Designing a nanobody against a HicB-like antitoxin

A tyrosine sits in a loop of our target, just after a glycine, an aspartate and a lysine. Its ring offers a broad, flat surface in an otherwise small and polar stretch of chain, and nearby lie strands and a helix. The target is a bacterial protein containing a HicB-like antitoxin domain, and our binder is a nanobody with three binding loops, CDR1, CDR2 and CDR3.

Here is the target, which may be one domain of the full protein: MKRIIQFHISKGDKYYTAEGVDLPVVTQGKTLDELAVNIQEAVDLHLEGENPADFDIAPNPSVLMNFELPQIHA

And here is the starting nanobody: EVQLVESGGGLVQPGGSLTLSCAASGFLSPSENMAWYRQAPGKKRELVAGIIYDGITLYMDSVKGRFTISRDNAKNSVYLQMNSLRAEDTAVYYCATIKVLSLAWRDPPSALWGQGTLVTVSS

Predicted starting complex, target first:
Amino acid sequence: MKRIIQFHISKGDKYYTAEGVDLPVVTQGKTLDELAVNIQEAVDLHLEGENPADFDIAPNPSVLMNFELPQIHA
Amino acid sequence: EVQLVESGGGLVQPGGSLTLSCAASGFLSPSENMAWYRQAPGKKRELVAGIIYDGITLYMDSVKGRFTISRDNAKNSVYLQMNSLRAEDTAVYYCATIKVLSLAWRDPPSALWGQGTLVTVSS
Repeated sequence: MKRIIQFHISKGDKYYTAEGVDLPVVTQGKTLDELAVNIQEAVDLHLEGENPADFDIAPNPSVLMNFELPQIHA
Repeated sequence: EVQLVESGGGLVQPGGSLTLSCAASGFLSPSENMAWYRQAPGKKRELVAGIIYDGITLYMDSVKGRFTISRDNAKNSVYLQMNSLRAEDTAVYYCATIKVLSLAWRDPPSALWGQGTLVTVSS
């Protein structure tokens, strides 16, 4: 069972976008702080009244936001 | 003050096509996602398709490959192209604004709903 739910984060024209790796969920936020709040709400909504084990998710999972930064000077 | 106005519903034969349109009147925050839900008689309302501002989509499994959602951010409009229609697609289709796209079937909190447009697929 997964103890950590992963989201892939990207930056679009105006918003950060989160796509669930482990759940069929998509949300967005104007800032990373807003996005984190929306991700938590999305996970809660998706699992409300469900058994997390049906999604291969442990009880009380944490969330990992995977954000690959745009090309940086190196 | 924002109103969602759906159009494009009607009667169609199995295998036919329809295009649903939804226009928002008034200010719609760019952070709000748009979606089509449907409700058949005696069933719960379910997400059909959703699209976020940046174009990422979600579809319920039964419509993948047959339905295509798109949006025009300049016109605050969303469209649902429905092809290869089947009798089980018969329902009232609702346009909605939502914060989160999820296939969990739950009515999203704080959603704004249109009045619905009826799609009937019958031979």

Every structure and every change in binding here is computed, not measured at the bench. Residues are numbered sequentially along each chain, without an antibody scheme. Mutations are always in the nanobody, and we compare each mutant with the working design, the best one so far. At first that is the starting nanobody, which cannot be placed on the target with confidence.

1. We begin in CDR3 with Arg106Tyr and Pro109Gly, and the prediction is essentially unchanged. A positive charge gives way to an aromatic ring and a rigid residue to a flexible one, but the nanobody still has no reliable position on the target. We keep neither.

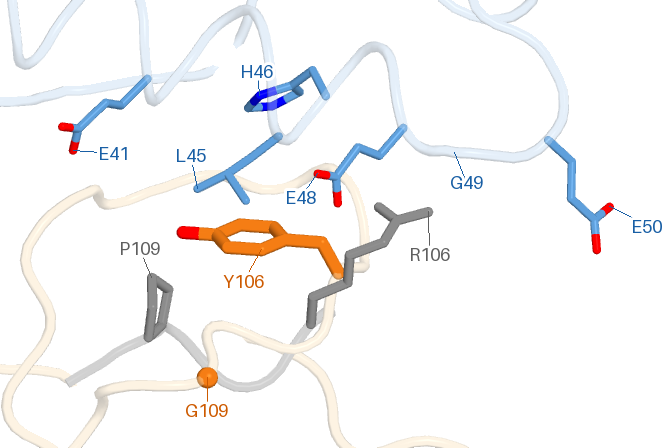
Arg106Tyr and Pro109Gly, with old side chains in gray, new ones in orange, and target residues, including Glu41, Leu45 and His46, in blue. Only one of the repeated predictions is pictured each time, with dashes for its possible hydrogen bonds; the text counts only contacts that most of the models share.

2. Glu32Gly in CDR1 and Ile56Val in CDR2 bring neither a predicted gain nor a loss. Both shrink a side chain, and one removes a charge. With no dependable pose before or after, we have no contacts to interpret, and the starting design stays.

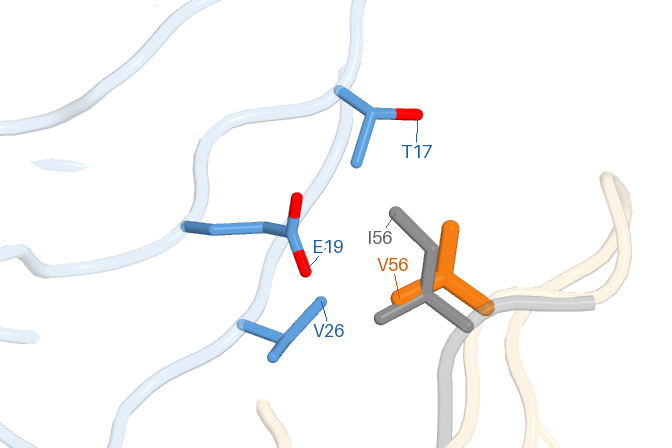
Ile56Val, shown with the target's Thr17, Glu19 and Val26.

3. Now take Asn33Ser in CDR1, Tyr53Thr and Asp54Gly in CDR2, and Ala104Gly in CDR3: the prediction stays level. Trimming side chains across all three loops leaves the placement as uncertain as before, so we set these aside.

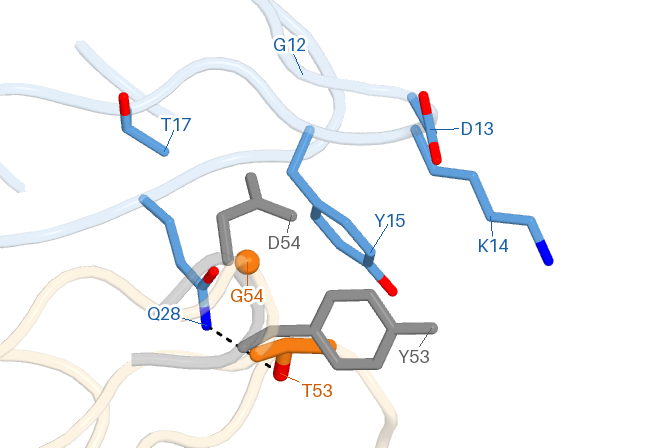
Tyr53Thr and Asp54Gly, with target residues Gly12 through Tyr15, Thr17 and Gln28.

4. Ile52Glu, Tyr53Thr, Ile56Tyr and Leu58Lys, all in CDR2, give a predicted loss. Two hydrophobic side chains become charged, which might make the loop harder to bury. That is only a guess, since neither design has a trustworthy pose, and the mutant is dropped.

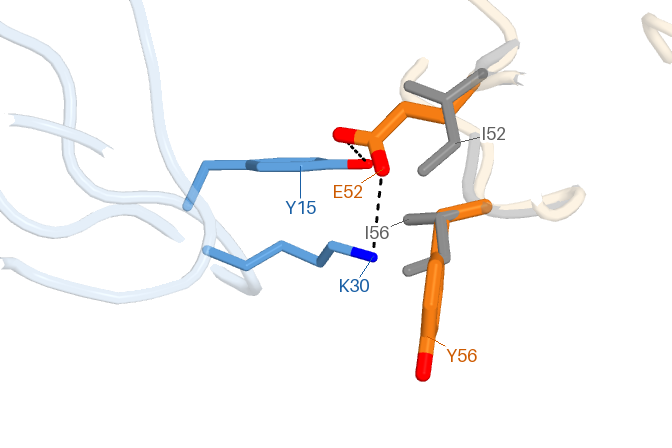
Ile52Glu and Ile56Tyr, with the old binder laid onto the new pose and the target's Tyr15 and Lys30 drawn.

5. With Ser31Trp in CDR1 and Ser102Tyr in CDR3, predicted binding is about the same. Large aromatic rings offer more surface to bury than serines do, yet these two do not settle the nanobody onto the target. We still have our starting sequence.

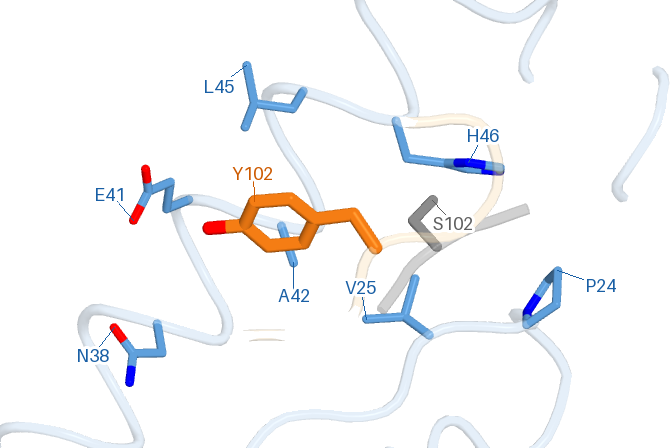
Ser102Tyr, with target residues including Pro24, Val25, Leu45 and His46.

6. Asp54Glu in CDR2 and Val100Ile in CDR3 produce a predicted gain, and now we have a pose to read. The binder's Glu54 lies against the target's Gly12, Tyr15 and Thr17, and hydrogen bonds to the backbone of Asp13, Lys14 and Tyr15, despite the nearby negative charge of Asp13. The binder's Ile100 rests on the target's strand at Thr27 and its helix at Glu41 and Ala42. Notice that each mutation adds just one carbon. Plausibly, glutamate reaches backbone that aspartate cannot, while isoleucine better fills the space between strand and helix. They arrive together, so we cannot divide the credit, and both enter the working design.

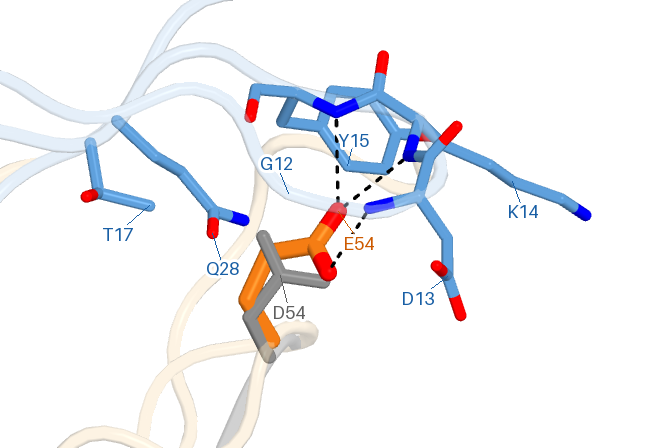
Asp54Glu, with the target loop from Gly12 to Tyr15, plus Thr17 and Gln28.

7. Ile56Leu, in CDR2, is neutral in the prediction. Isoleucine touches the target's Thr17, Glu19 and Val26, whereas leucine, the same size but branched differently, touches only Val26. The contacts from this position to Thr17 and Glu19 therefore seem to matter little. Ile56 stays.

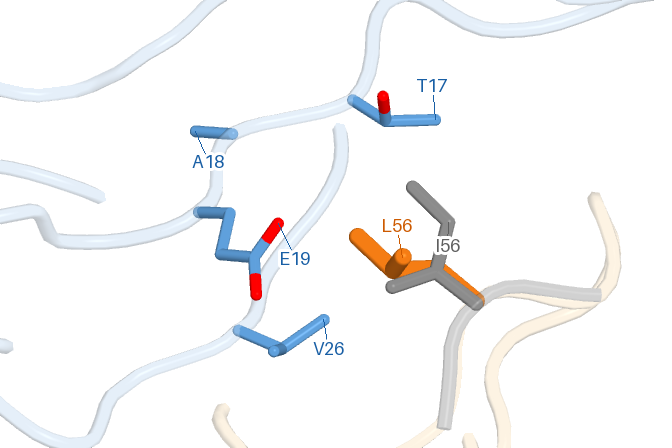
Ile56Leu, alongside the target's Thr17, Ala18, Glu19 and Val26.

8. Staying in CDR2, Tyr53Gly causes a large predicted loss. The binder's Tyr53 lies against the target's Lys14 and Tyr15, hydrogen bonds to Lys14, and makes a backbone hydrogen bond to Gln28. With glycine, the whole pose becomes uncertain. Removing the ring probably costs both packing surface and stiffness in the loop, and we keep the tyrosine.

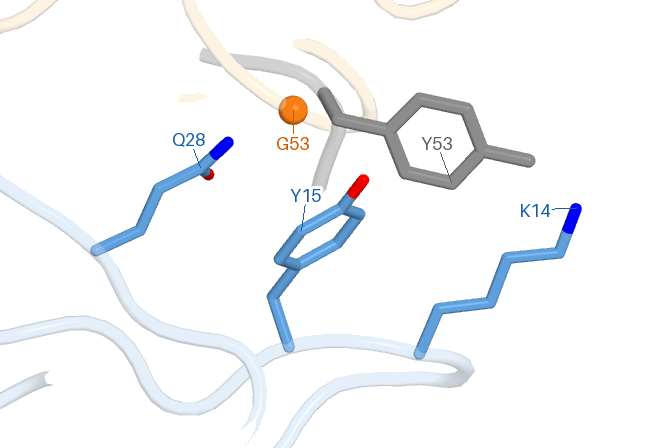
Tyr53Gly, with the target's Lys14, Tyr15 and Gln28.

9. Pair Glu54Ser in CDR2 with Leu103Trp in CDR3, and the predicted loss is large. In the working design, Glu54 bonds to the target's loop backbone, while Leu103 packs against the target's Pro24 and shares a backbone hydrogen bond with it. The mutant has no reliable pose. Serine may be too short, tryptophan too bulky, or both; neither is carried forward.

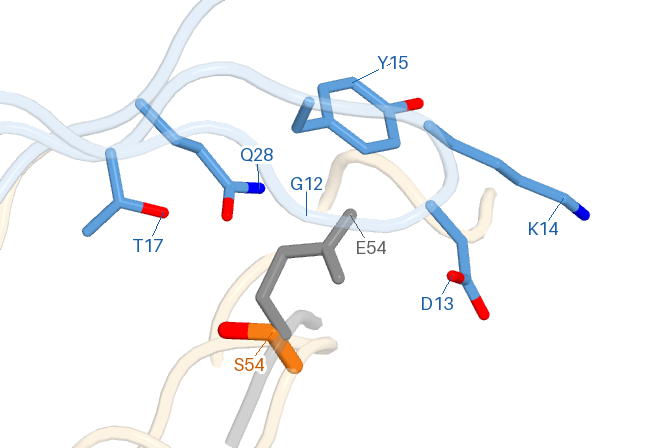
Glu54Ser, shown with target residues Gly12 through Tyr15, Thr17 and Gln28.

10. Ser31Leu, in CDR1, leaves predicted binding about where it is. Serine only grazes the target's Tyr15 and Gln28, while leucine settles against both and against Gly29. You might expect that extra packing to help, so here the contacts do not explain the result. The working design keeps serine.

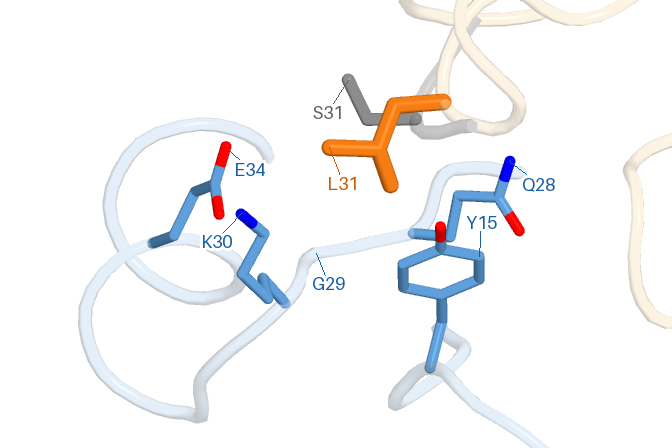
Ser31Leu, with target residues including Tyr15, Gln28 and Gly29.

11. Back in CDR2, Glu54Phe comes out as a predicted loss. Phenylalanine still touches the target's Tyr15, but gives up Gly12, Thr17 and the hydrogen bonds to the loop backbone. The effect spreads: the binder's Ile52 loses the target's Thr17, and the binder's Tyr53 loses its packing against Lys14 and Tyr15. This single mutation suggests that glutamate's hydrogen bonds help seat its neighbours, something a nonpolar ring cannot copy. Glu54 stays.

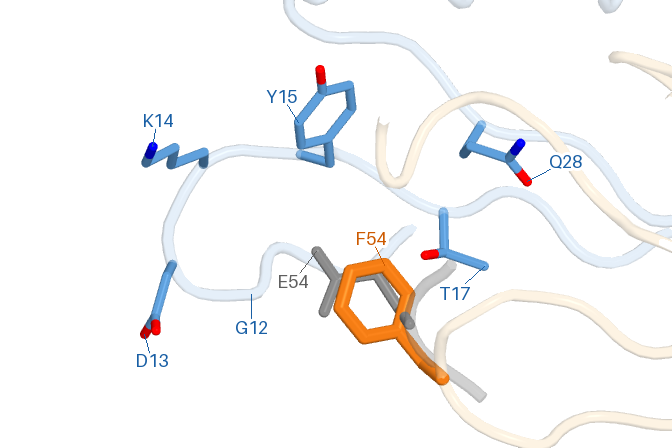
Glu54Phe, with target residues including Gly12, Asp13, Lys14, Tyr15 and Thr17.

12. Ser31Leu and Asn33Ala in CDR1, Ile52Leu in CDR2 and Ser102His in CDR3 together yield a predicted gain. The binder's Leu31 packs against the target's Tyr15, Gln28 and Gly29 and adds a backbone hydrogen bond to Gln28. Position 33 gives up its own hydrogen bond to that glutamine and now merely brushes it. The binder's Leu52 keeps isoleucine's contacts with the target's Thr17, Val26 and Gln28, and adds Thr27. The binder's His102 hydrogen bonds to the target's His46, as serine does, but also covers Pro24 and Val25. Broader packing may be the reason for the gain. Ser31Leu alone is neutral, so the others presumably contribute, though we cannot say which. All four join the working design.

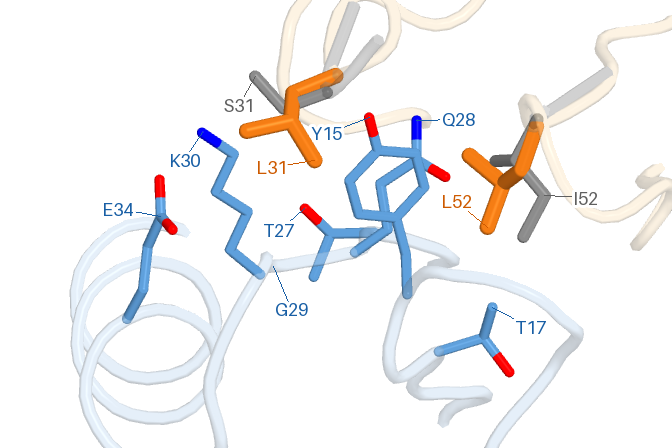
Ile52Leu and Ser31Leu, with target residues including Tyr15, Thr17, Thr27, Gln28 and Gly29.

13. For Tyr53Trp, in CDR2, we see a large predicted loss. Tyrosine packs against the target's Lys14 and Tyr15 and makes its backbone hydrogen bond to Gln28, but with tryptophan no convincing pose remains. Put that beside the glycine result, and this position seems to need a particular size and shape, with aromatic character alone not enough. We retain Tyr53.

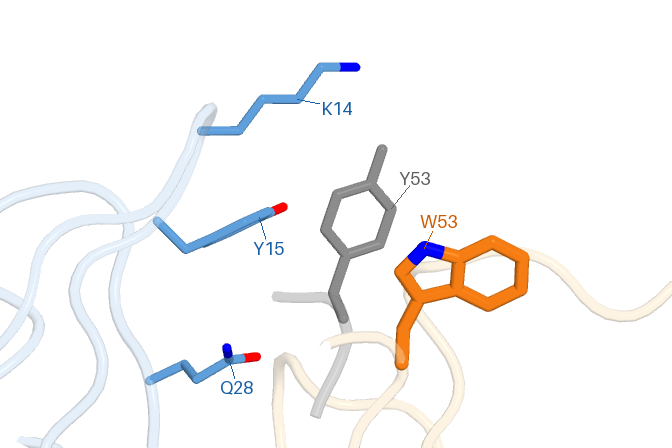
Tyr53Trp, alongside the target's Lys14, Tyr15 and Gln28.

14. Tyr53Thr in CDR2 and Ile100Tyr in CDR3 lead to a predicted loss, although a pose survives. The binder's Thr53 keeps contact with the target's Tyr15 but loses Lys14 and the bond to Gln28. The binder's Tyr100 keeps the target's Thr27, Glu41 and Ala42 and even reaches Leu45, yet next door the binder's Lys99 loses its backbone hydrogen bond to Thr27. Threonine may cover too little of the target loop, or the larger residue at 100 may nudge CDR3 off the strand. We take neither.

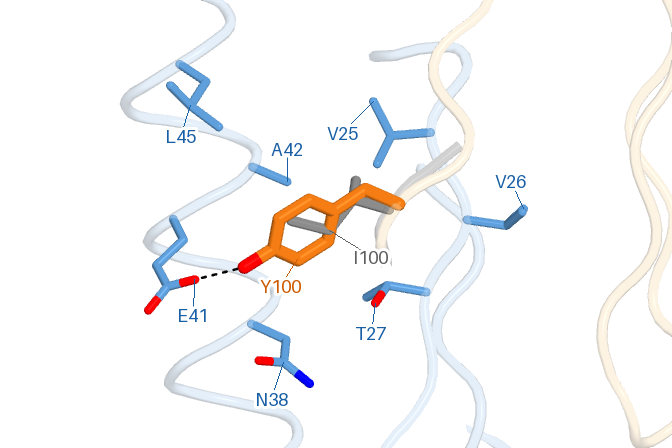
Ile100Tyr, with target residues including Thr27, Glu41, Ala42 and Leu45.

15. Combine Leu31Ile in CDR1, Glu54Asp in CDR2, and Leu101Asp and Trp105Ala in CDR3, and we get a large predicted loss, with no dependable pose. All four alter interface residues. In the working design, Leu31 meets the target's Tyr15, Gln28 and Gly29, and Glu54 holds the target loop. The binder's Leu101 packs against the target's Val26 and pairs with its backbone, while the binder's Trp105 covers Ala42 and Leu45 on the helix. Moving a branch, shortening the acid, putting a charge against valine or removing a large ring could each hurt. The whole set is discarded.

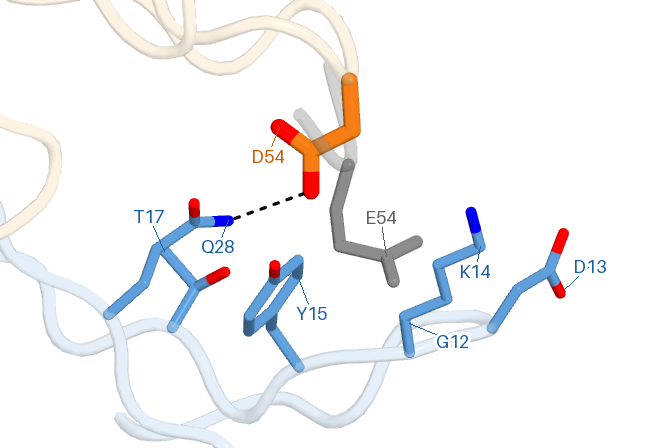
Glu54Asp, with the target's Gly12 through Tyr15, Thr17 and Gln28.

16. Ile98Ala, in CDR3, gives a predicted gain. Neither residue makes a lasting contact with the target, and the new contact appears in another loop, where the binder's Leu31 now reaches the target's Lys30. A smaller side chain may let the loops settle differently, but the contacts do not establish a cause. Ala98 goes into the working design.

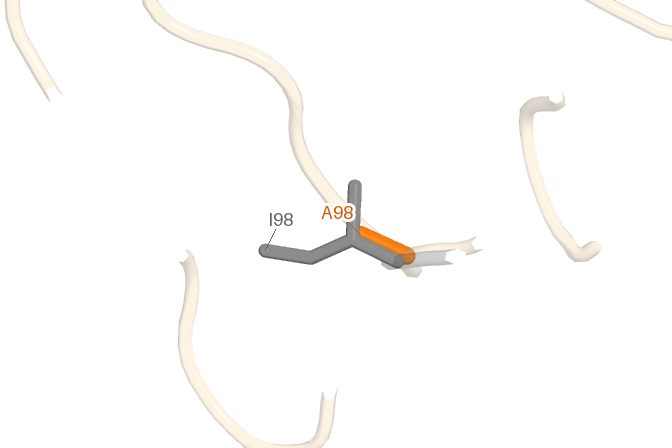
Ile98Ala, with no target residue close enough to be drawn.

That makes mutant 16 our best design overall. It carries Ser31Leu, Asn33Ala, Ile52Leu, Asp54Glu, Ile98Ala, Val100Ile and Ser102His. Its predicted gain over the start is large, and its interface is modelled with moderate confidence.

Here is its sequence: EVQLVESGGGLVQPGGSLTLSCAASGFLSPLEAMAWYRQAPGKKRELVAGILYEGITLYMDSVKGRFTISRDNAKNSVYLQMNSLRAEDTAVYYCATAKILHLAWRDPPSALWGQGTLVTVSS

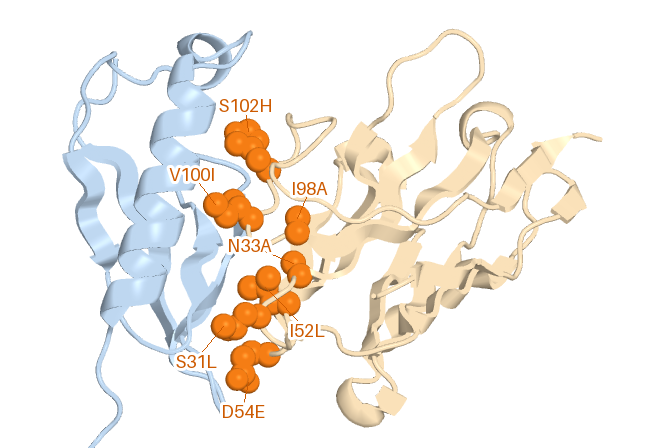
The whole final complex, with the target in pale blue, the binder in pale orange, and side chains that differ from the start as orange spheres.

So what does this target want from a binder? At the target loop around Tyr15, the predictions favor tyrosine at binder position 53 for packing, and glutamate at 54 for hydrogen bonds to the backbone. These are our clearest preferences, because single mutations test both. Beside them, the favored design uses leucines at 31 and 52 to cover the target's Gln28 and its neighbours.

Along the target strand and helix, the predictions favor a CDR3 that combines backbone hydrogen bonds, from Lys99, Leu101 and Leu103, with hydrophobic packing from Ile100, Leu101, Leu103 and Trp105. The binder's Lys99 also forms a salt bridge with the target's Glu41, and its His102 offers both a ring and a hydrogen bond. None of these is tested alone, so hold them more loosely. Alanine is favored over isoleucine at 98, even without touching the target.

As for what to avoid, the predictions go against glycine or tryptophan at 53 and phenylalanine at 54. More tentatively, since the evidence comes from combined mutations, they also disfavor a shorter side chain at 54, bulky rings at 100 or 103, a charge at 101, and removing the ring at 105.